The target was an L,D-transpeptidase catalytic domain-containing protein from Acetobacteraceae, possibly a single domain of the full protein. Its binding site was a surface of loops, where acidic side chains lay alongside alanines, glycine, histidines and proline.

Target sequence: MIHATLIPESGCTAQLHCANRIFPAVIGAAGVTHHKEEGDHATPIGTFPLRKLFYRADRISRPLVGPVHTDGSRLLLEPITRQDGWCDDVSHADYNRQITLPHPARHEELWREDHVYDIIGVLGYNDEPPEAGRGSAIFLHLQSPDRAPTEGCIALTEADLREALAMGLASITVEPLS

Starting binder, a 70-residue minibinder: QAKRIDVDALAKAVLRYAARNGFGNGRKFYKFFYRLYRSGKISRREKQRLIRVFYEAQQRHRHHHHHHHQ

Predicted starting complex, target first:
Amino acid sequence: MIHATLIPESGCTAQLHCANRIFPAVIGAAGVTHHKEEGDHATPIGTFPLRKLFYRADRISRPLVGPVHTDGSRLLLEPITRQDGWCDDVSHADYNRQITLPHPARHEELWREDHVYDIIGVLGYNDEPPEAGRGSAIFLHLQSPDRAPTEGCIALTEADLREALAMGLASITVEPLS
Amino acid sequence: QAKRIDVDALAKAVLRYAARNGFGNGRKFYKFFYRLYRSGKISRREKQRLIRVFYEAQQRHRHHHHHHHQ
């Protein structure tokens, strides 16, 4: 299992140090922060386990996933469906949790028209339990073709994300900007 | 019913403020747009437009800075 370190650069890029590999990453438009808030477009500083994985089985082959625990167990990997959402409603009890659509709360739809959610790793930020307004939906996902900054997620190329998952990526530590 | 904001006028005011006072990493501006959205003063689409306009202007400012304006 691999515990990676994200080293931010000035602006919205970073290096993900994953075993002996370094993967170029894109992060939040506002860089990194110790004090993430919903809507601030910053990537939170801290150590976050991967909780589970999703992929667009209608578009891409199933990613290989290495073991992430000492007992050899692997992360849950599920196909995304049109019913998969993620609650970002600060006033709702399901804030920062996976939900089934249709749902009355404000949310993201994980079934996107673009390709950035073709692979998702859910990062364990603000989820034990979620605190309203501290930020939601912090994922590891794919870069857009123009490498646009994220709203706080960490983005890799598809090739690099597949390699990281195959190694058994278990957690990411986001460091402050030096 | 929440009062609506002229988003084009707001975009211009925000960019003038940022030009005078600095764009920074944008965090305080993104938080401001989010608060307007949560209070019902702008829609989700209008918020996304403000974010895009701000980010594009921030990138132009960084590029102009490297050009060594007199």

Every structure and every statement about binding here came from computational prediction, not from measurement.

At the start, the binder's second helix lay across the target's Ala29, Ala30 and the stretch from Glu37 to His41, while its third helix reached Asp88, His41 and Pro149. Each trial mutated the best design so far and was compared with it.

## Trial 1: Y34W

Y34W was predicted to weaken the interaction with the target greatly. The binder's Tyr34, on the second helix, rested against the target's Glu38 and Gly39, and tryptophan rested against the same residues. The contacts therefore did not explain the loss, although a larger double ring may have fitted poorly so close to the target's backbone. Tyr34 was kept.

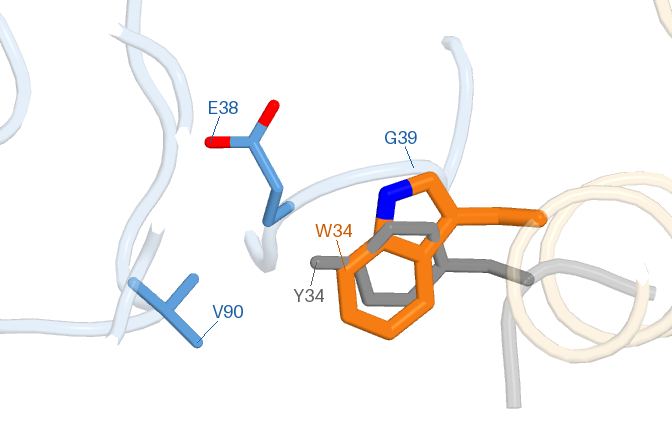
Y34W beside the target's Glu38, Gly39 and Val90, with the old side chain in gray, the new one in orange and target residues in blue. Each close-up shows one of several predicted models, with close polar atoms joined by dashes; the text counts only contacts that most of the models share.

## Trial 2: Y37H and I51L

Together, Y37H and I51L lowered the binder's predicted affinity. On the second helix, histidine only grazed the target's Arg106, as tyrosine had. On the third, leucine packed against the target's His41, as isoleucine had. Elsewhere, the binder's Arg44 lost its salt bridge to Asp88. Neither mutation could be blamed individually, and both were dropped.

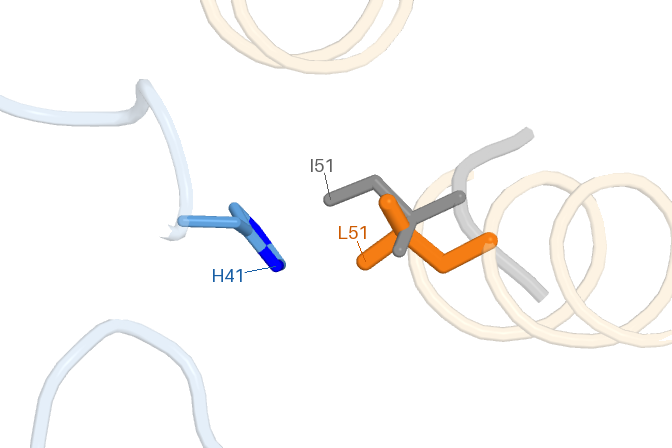
I51L next to the target's His41.

## Trial 3: R27W

Against the best design so far, R27W was computed to be strongly negative for binding. The binder's Arg27, on the second helix, had packed against the target's Ala30 and Asp40, hydrogen-bonded to the backbone of His35 and formed a salt bridge with Asp40. Tryptophan merely brushed Ala30 and Asp40.

New contacts from the binder's Lys31 and Tyr55 did not compensate. This acidic patch probably favored a long, positively charged hydrogen-bond donor, and Arg27 stayed.

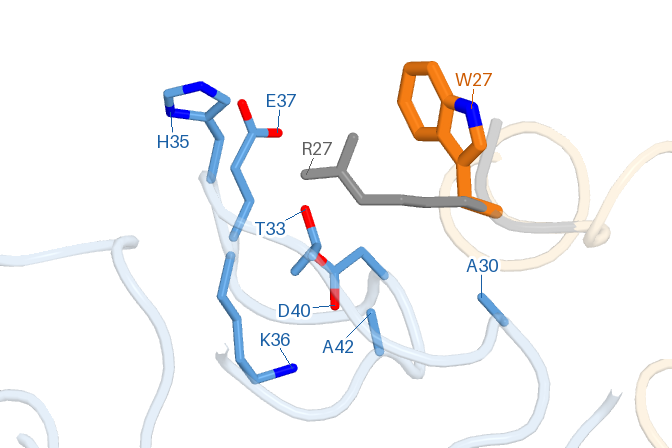
R27W among target residues including Ala30, His35, Glu37 and Asp40.

## Trial 4: Y37F

Placed in the best design so far, Y37F left predicted binding about where it was. Removing the hydroxyl turned a glancing contact with the target's Arg106 into packing. Aromatic rings often sit well against arginine, but this closer contact brought no evident benefit, so Tyr37 remained.

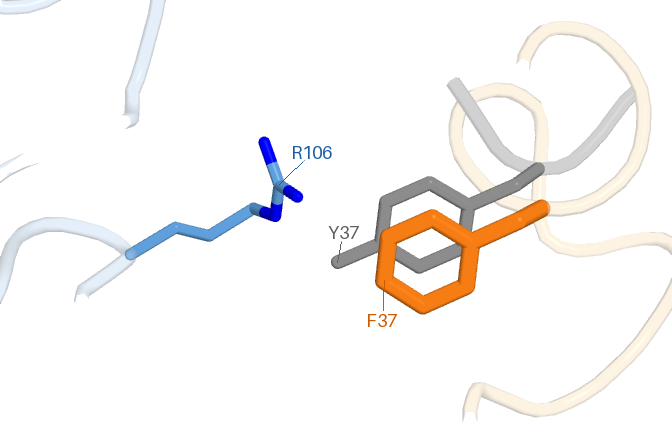
Y37F next to the target's Arg106.

## Trial 5: Y34K and R38I

For Y34K with R38I, the predicted consequence for complex formation was a loss. Lys34 formed salt bridges with the target's Glu38 and Asp88 and still packed against Gly39. Further along the second helix, Arg38 had placed a positive charge near the target's Arg106, and isoleucine replaced that repulsion with packing.

Both changes looked chemically attractive, but the binder's Asn25 lost its hydrogen bond to the backbone of Ala30, and Arg44 lost its bridge to Asp88. Giving up the ring at position 34 may also have mattered, though the pairing left the cause open. Neither mutation was kept.

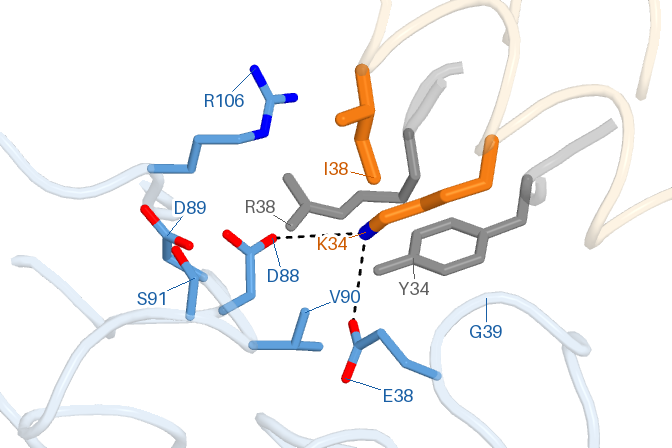
Y34K and R38I near target residues including Glu38, Gly39, Asp88 and Arg106.

## Trial 6: N25Q

N25Q weakened the modelled interaction. The binder's Asn25, in the loop before the second helix, had packed against the target's Ala30 and hydrogen-bonded to its backbone. Glutamine, longer by a methylene, kept only the packing. The binder's Arg27 also shifted its packing from Ala30 to Thr33, and Arg44 parted from Asp88. The longer amide may have unsettled its surroundings, and Asn25 was retained.

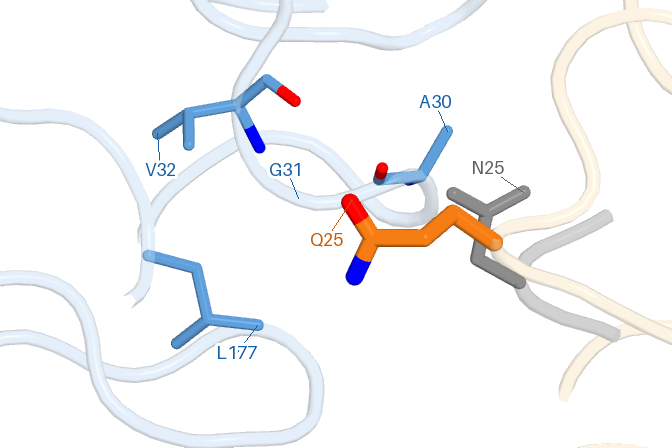
N25Q beside the target's Ala30, Gly31, Val32 and Leu177.

## Trial 7: R27T and R44K

The combination of R27T and R44K lowered expected affinity. Thr27 packed against the target's Asp40 and hydrogen-bonded to its backbone, but lost the salt bridge and the contacts with Ala30 and His35. On the third helix, Lys44 only skimmed the target's His107, where arginine had paired with Asp88. The result was consistent with a need for reach and charge at position 27, although either mutation could have contributed. Both were discarded.

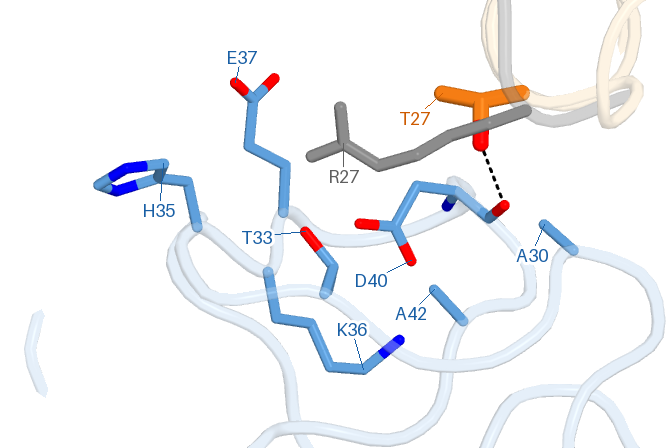
R27T among target residues including Ala30, His35 and Asp40.

## Trial 8: R62T

Computed against the best design so far, R62T was essentially flat for binding. The binder's Arg62, late in the third helix, had only grazed the target's Gly11, and threonine made no lasting contact. The binder's Arg38 picked up packing against Val90. So marginal a contact at position 62 apparently cost little to lose, and the design stayed as it was.

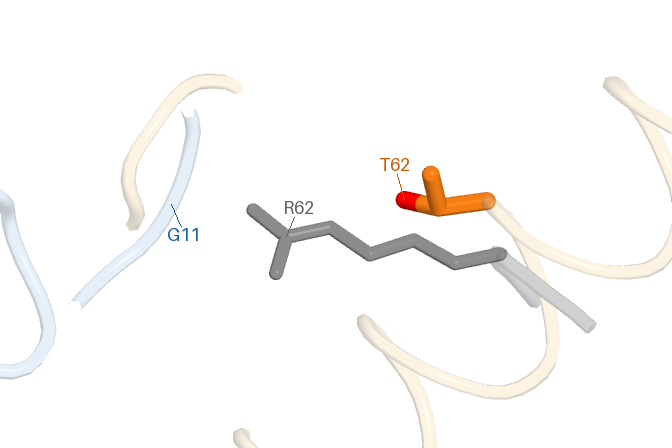
R62T near the target's Gly11.

## Trial 9: I51V

I51V shifted predicted binding favorably. Valine packed against the target's His41 just as isoleucine had, so the contacts alone did not explain the gain. Valine is branched in the same way but is one carbon smaller, and may have let the third helix settle more comfortably against the histidine ring. This became the best design so far, and later trials started from Val51.

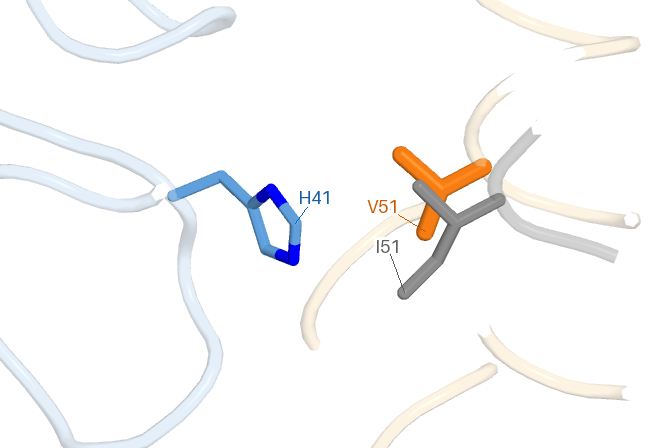
I51V against the target's His41.

## Trial 10: Y34N

Y34N meant a predicted loss in complex formation. Asparagine kept the packing against the target's Gly39 but not against Glu38. The binder's Arg38 gained a salt bridge with Glu38 and a hydrogen bond to the backbone of Asp88, while Asn25 lost its hydrogen bond and Arg44 its salt bridge.

With both a larger and a smaller side chain faring worse, tyrosine's particular size and shape seemed to suit this loop. Tyr34 stayed.

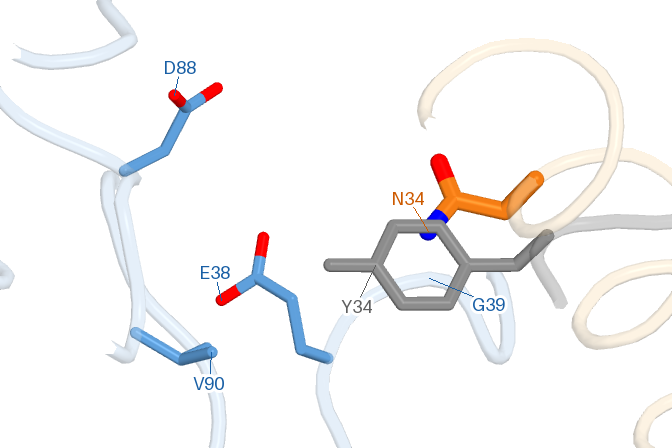
Y34N near the target's Glu38, Gly39, Asp88 and Val90.

## Trial 11: R27L and Y34F

R27L with Y34F sharply weakened the predicted interaction. In the Val51 design, Arg27 formed salt bridges with the target's Glu37 as well as Asp40. Leucine preserved the packing against Ala30 and Asp40 but could supply neither those bridges nor the hydrogen bond to His35. Phe34 kept tyrosine's contacts with Glu38 and Gly39.

The binder's Asn25 also came away from Ala30, and new polar contacts along the third helix did not rescue the design. Losing arginine was the likelier cause, given the earlier trials, but a role for the tyrosine hydroxyl could not be excluded. Both mutations were dropped.

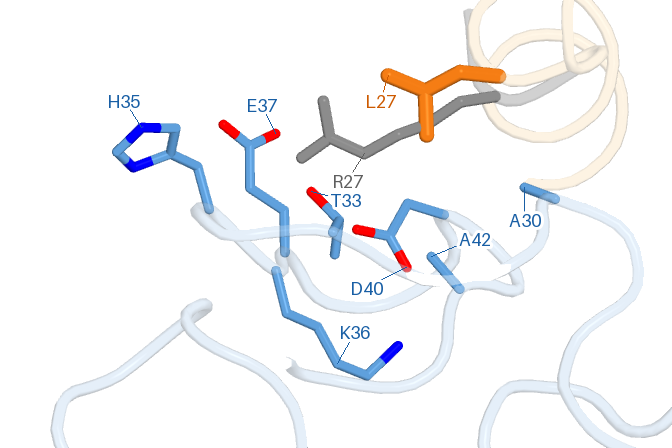
R27L among target residues including Ala30, His35, Glu37 and Asp40.

## Trial 12: N25H

N25H kept modelled affinity roughly unchanged. Histidine only brushed the target's Ala29 and Ala30, giving up asparagine's backbone hydrogen bond, while the binder's Arg27 gained packing against Thr33 and Ala42, and Lys47 hydrogen-bonded to His41. The lost hydrogen bond thus seemed replaceable, and was unlikely to be the whole explanation for N25Q. Arg44's bridge to Asp88 also disappeared without an overall penalty. Asn25 remained.

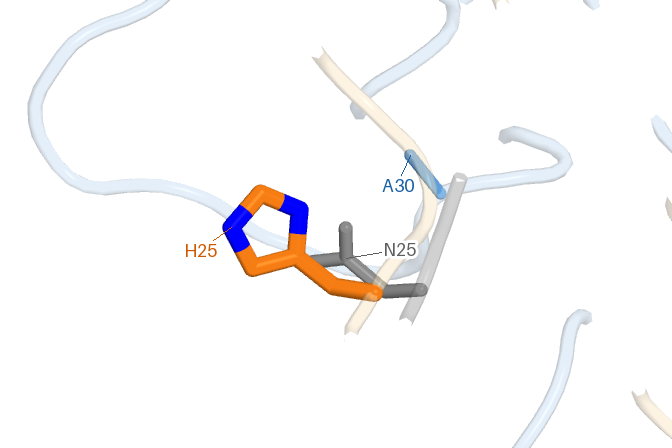
N25H beside the target's Ala30.

## Trial 13: A2P and K12R

Compared with the best design so far, A2P with K12R was computed to be about neutral for binding. Position 2 lay in the binder's opening loop and position 12 on its first helix. Neither held a contact with the target before or after, which probably explained the indifference. They were not carried forward.

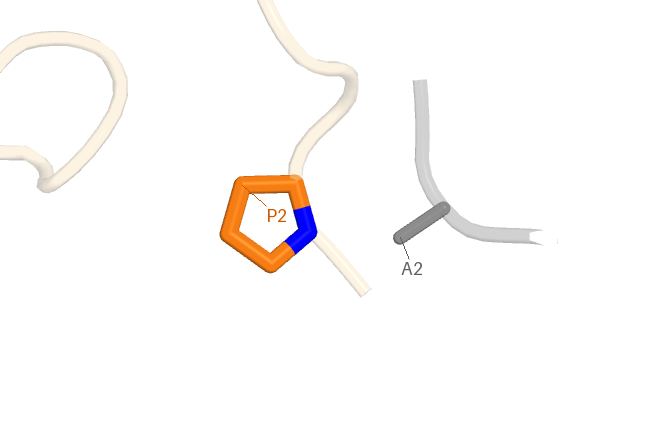
A2P, with the old binder laid onto the new pose and no target residue close enough to draw.

## Trial 14: R44Q and V51N

R44Q and V51N together left expected binding much where it was. Gln44 gave up the salt bridge to the target's Asp88 and found no other partner. Asn51 kept the packing against His41 and added a hydrogen bond to it, while the binder's Tyr37 settled against Arg106. A small polar residue seemed tolerable beside His41, although a gain and a loss might have cancelled. Arg44 and Val51 stayed.

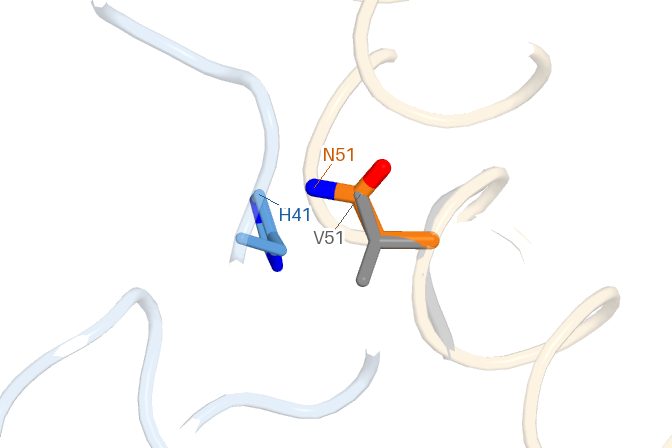
V51N against the target's His41.

## Trial 15: K47E and R52M

For K47E with R52M, the predicted effect on complex formation was a gain. Both lay on the third helix. Lys47 had only grazed the target's His41 and Glu151, whereas glutamate hydrogen-bonded to His41. Arg52 had no stable partner, whereas methionine packed against Pro149. The binder's Tyr55 also gained packing against Ala29, though Asn25's packing on Ala30, Tyr30's on Asp40 and Arg44's bridge to Asp88 were lost.

A carboxylate can accept a hydrogen bond from histidine, and a flexible nonpolar chain suits a proline ring, so either mutation or both could have helped. Both were carried forward.

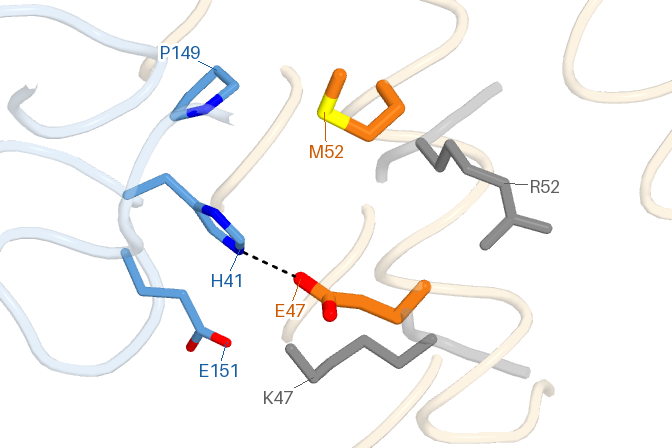
K47E and R52M near the target's His41, Pro149 and Glu151.

## The resulting design

The best design overall carried K47E, I51V and R52M. It was predicted to bind far better than the starting binder, with a confidently modelled interface.

Final sequence: QAKRIDVDALAKAVLRYAARNGFGNGRKFYKFFYRLYRSGKISRREEQRLVMVFYEAQQRHRHHHHHHHQ

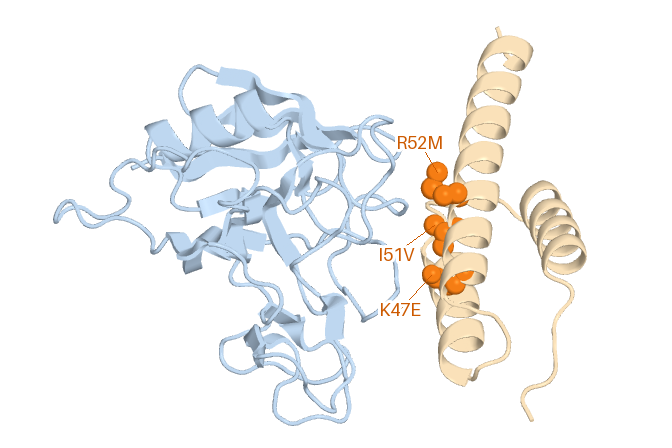
The whole final complex, with the target in pale blue, the binder in pale orange and side chains that differ from the start as orange spheres.

## What this target wanted

On the binder's second helix, the predictions favored arginine at position 27, reaching the target's Glu37, Asp40 and the backbone of His35, and tyrosine at position 34, lying over Glu38 and Gly39. Every design that replaced either fared worse. The binder's Tyr30, against Ala29, Ala30 and His41, and Lys31, paired with Glu37, supported this face but were never mutated.

On the third helix, the predictions favored a compact side chain at position 51 against the target's His41. They also favored, as a pair, glutamate at 47 to hydrogen-bond with His41 and methionine at 52 to cover Pro149. The binder's Tyr55, also untested, packed against Gly11, Cys12, Ala29 and Pro149. Positions 2, 12 and 62 appeared tolerant, and Arg44's bridge to Asp88 appeared dispensable, with Arg44 finally pairing with Glu151.

The changes to avoid, by these predictions, were uncharged replacements at position 27, a bulkier ring or a small amide at 34, and glutamine at 25. Extra salt bridges or closer packing did not by themselves guarantee better predicted binding.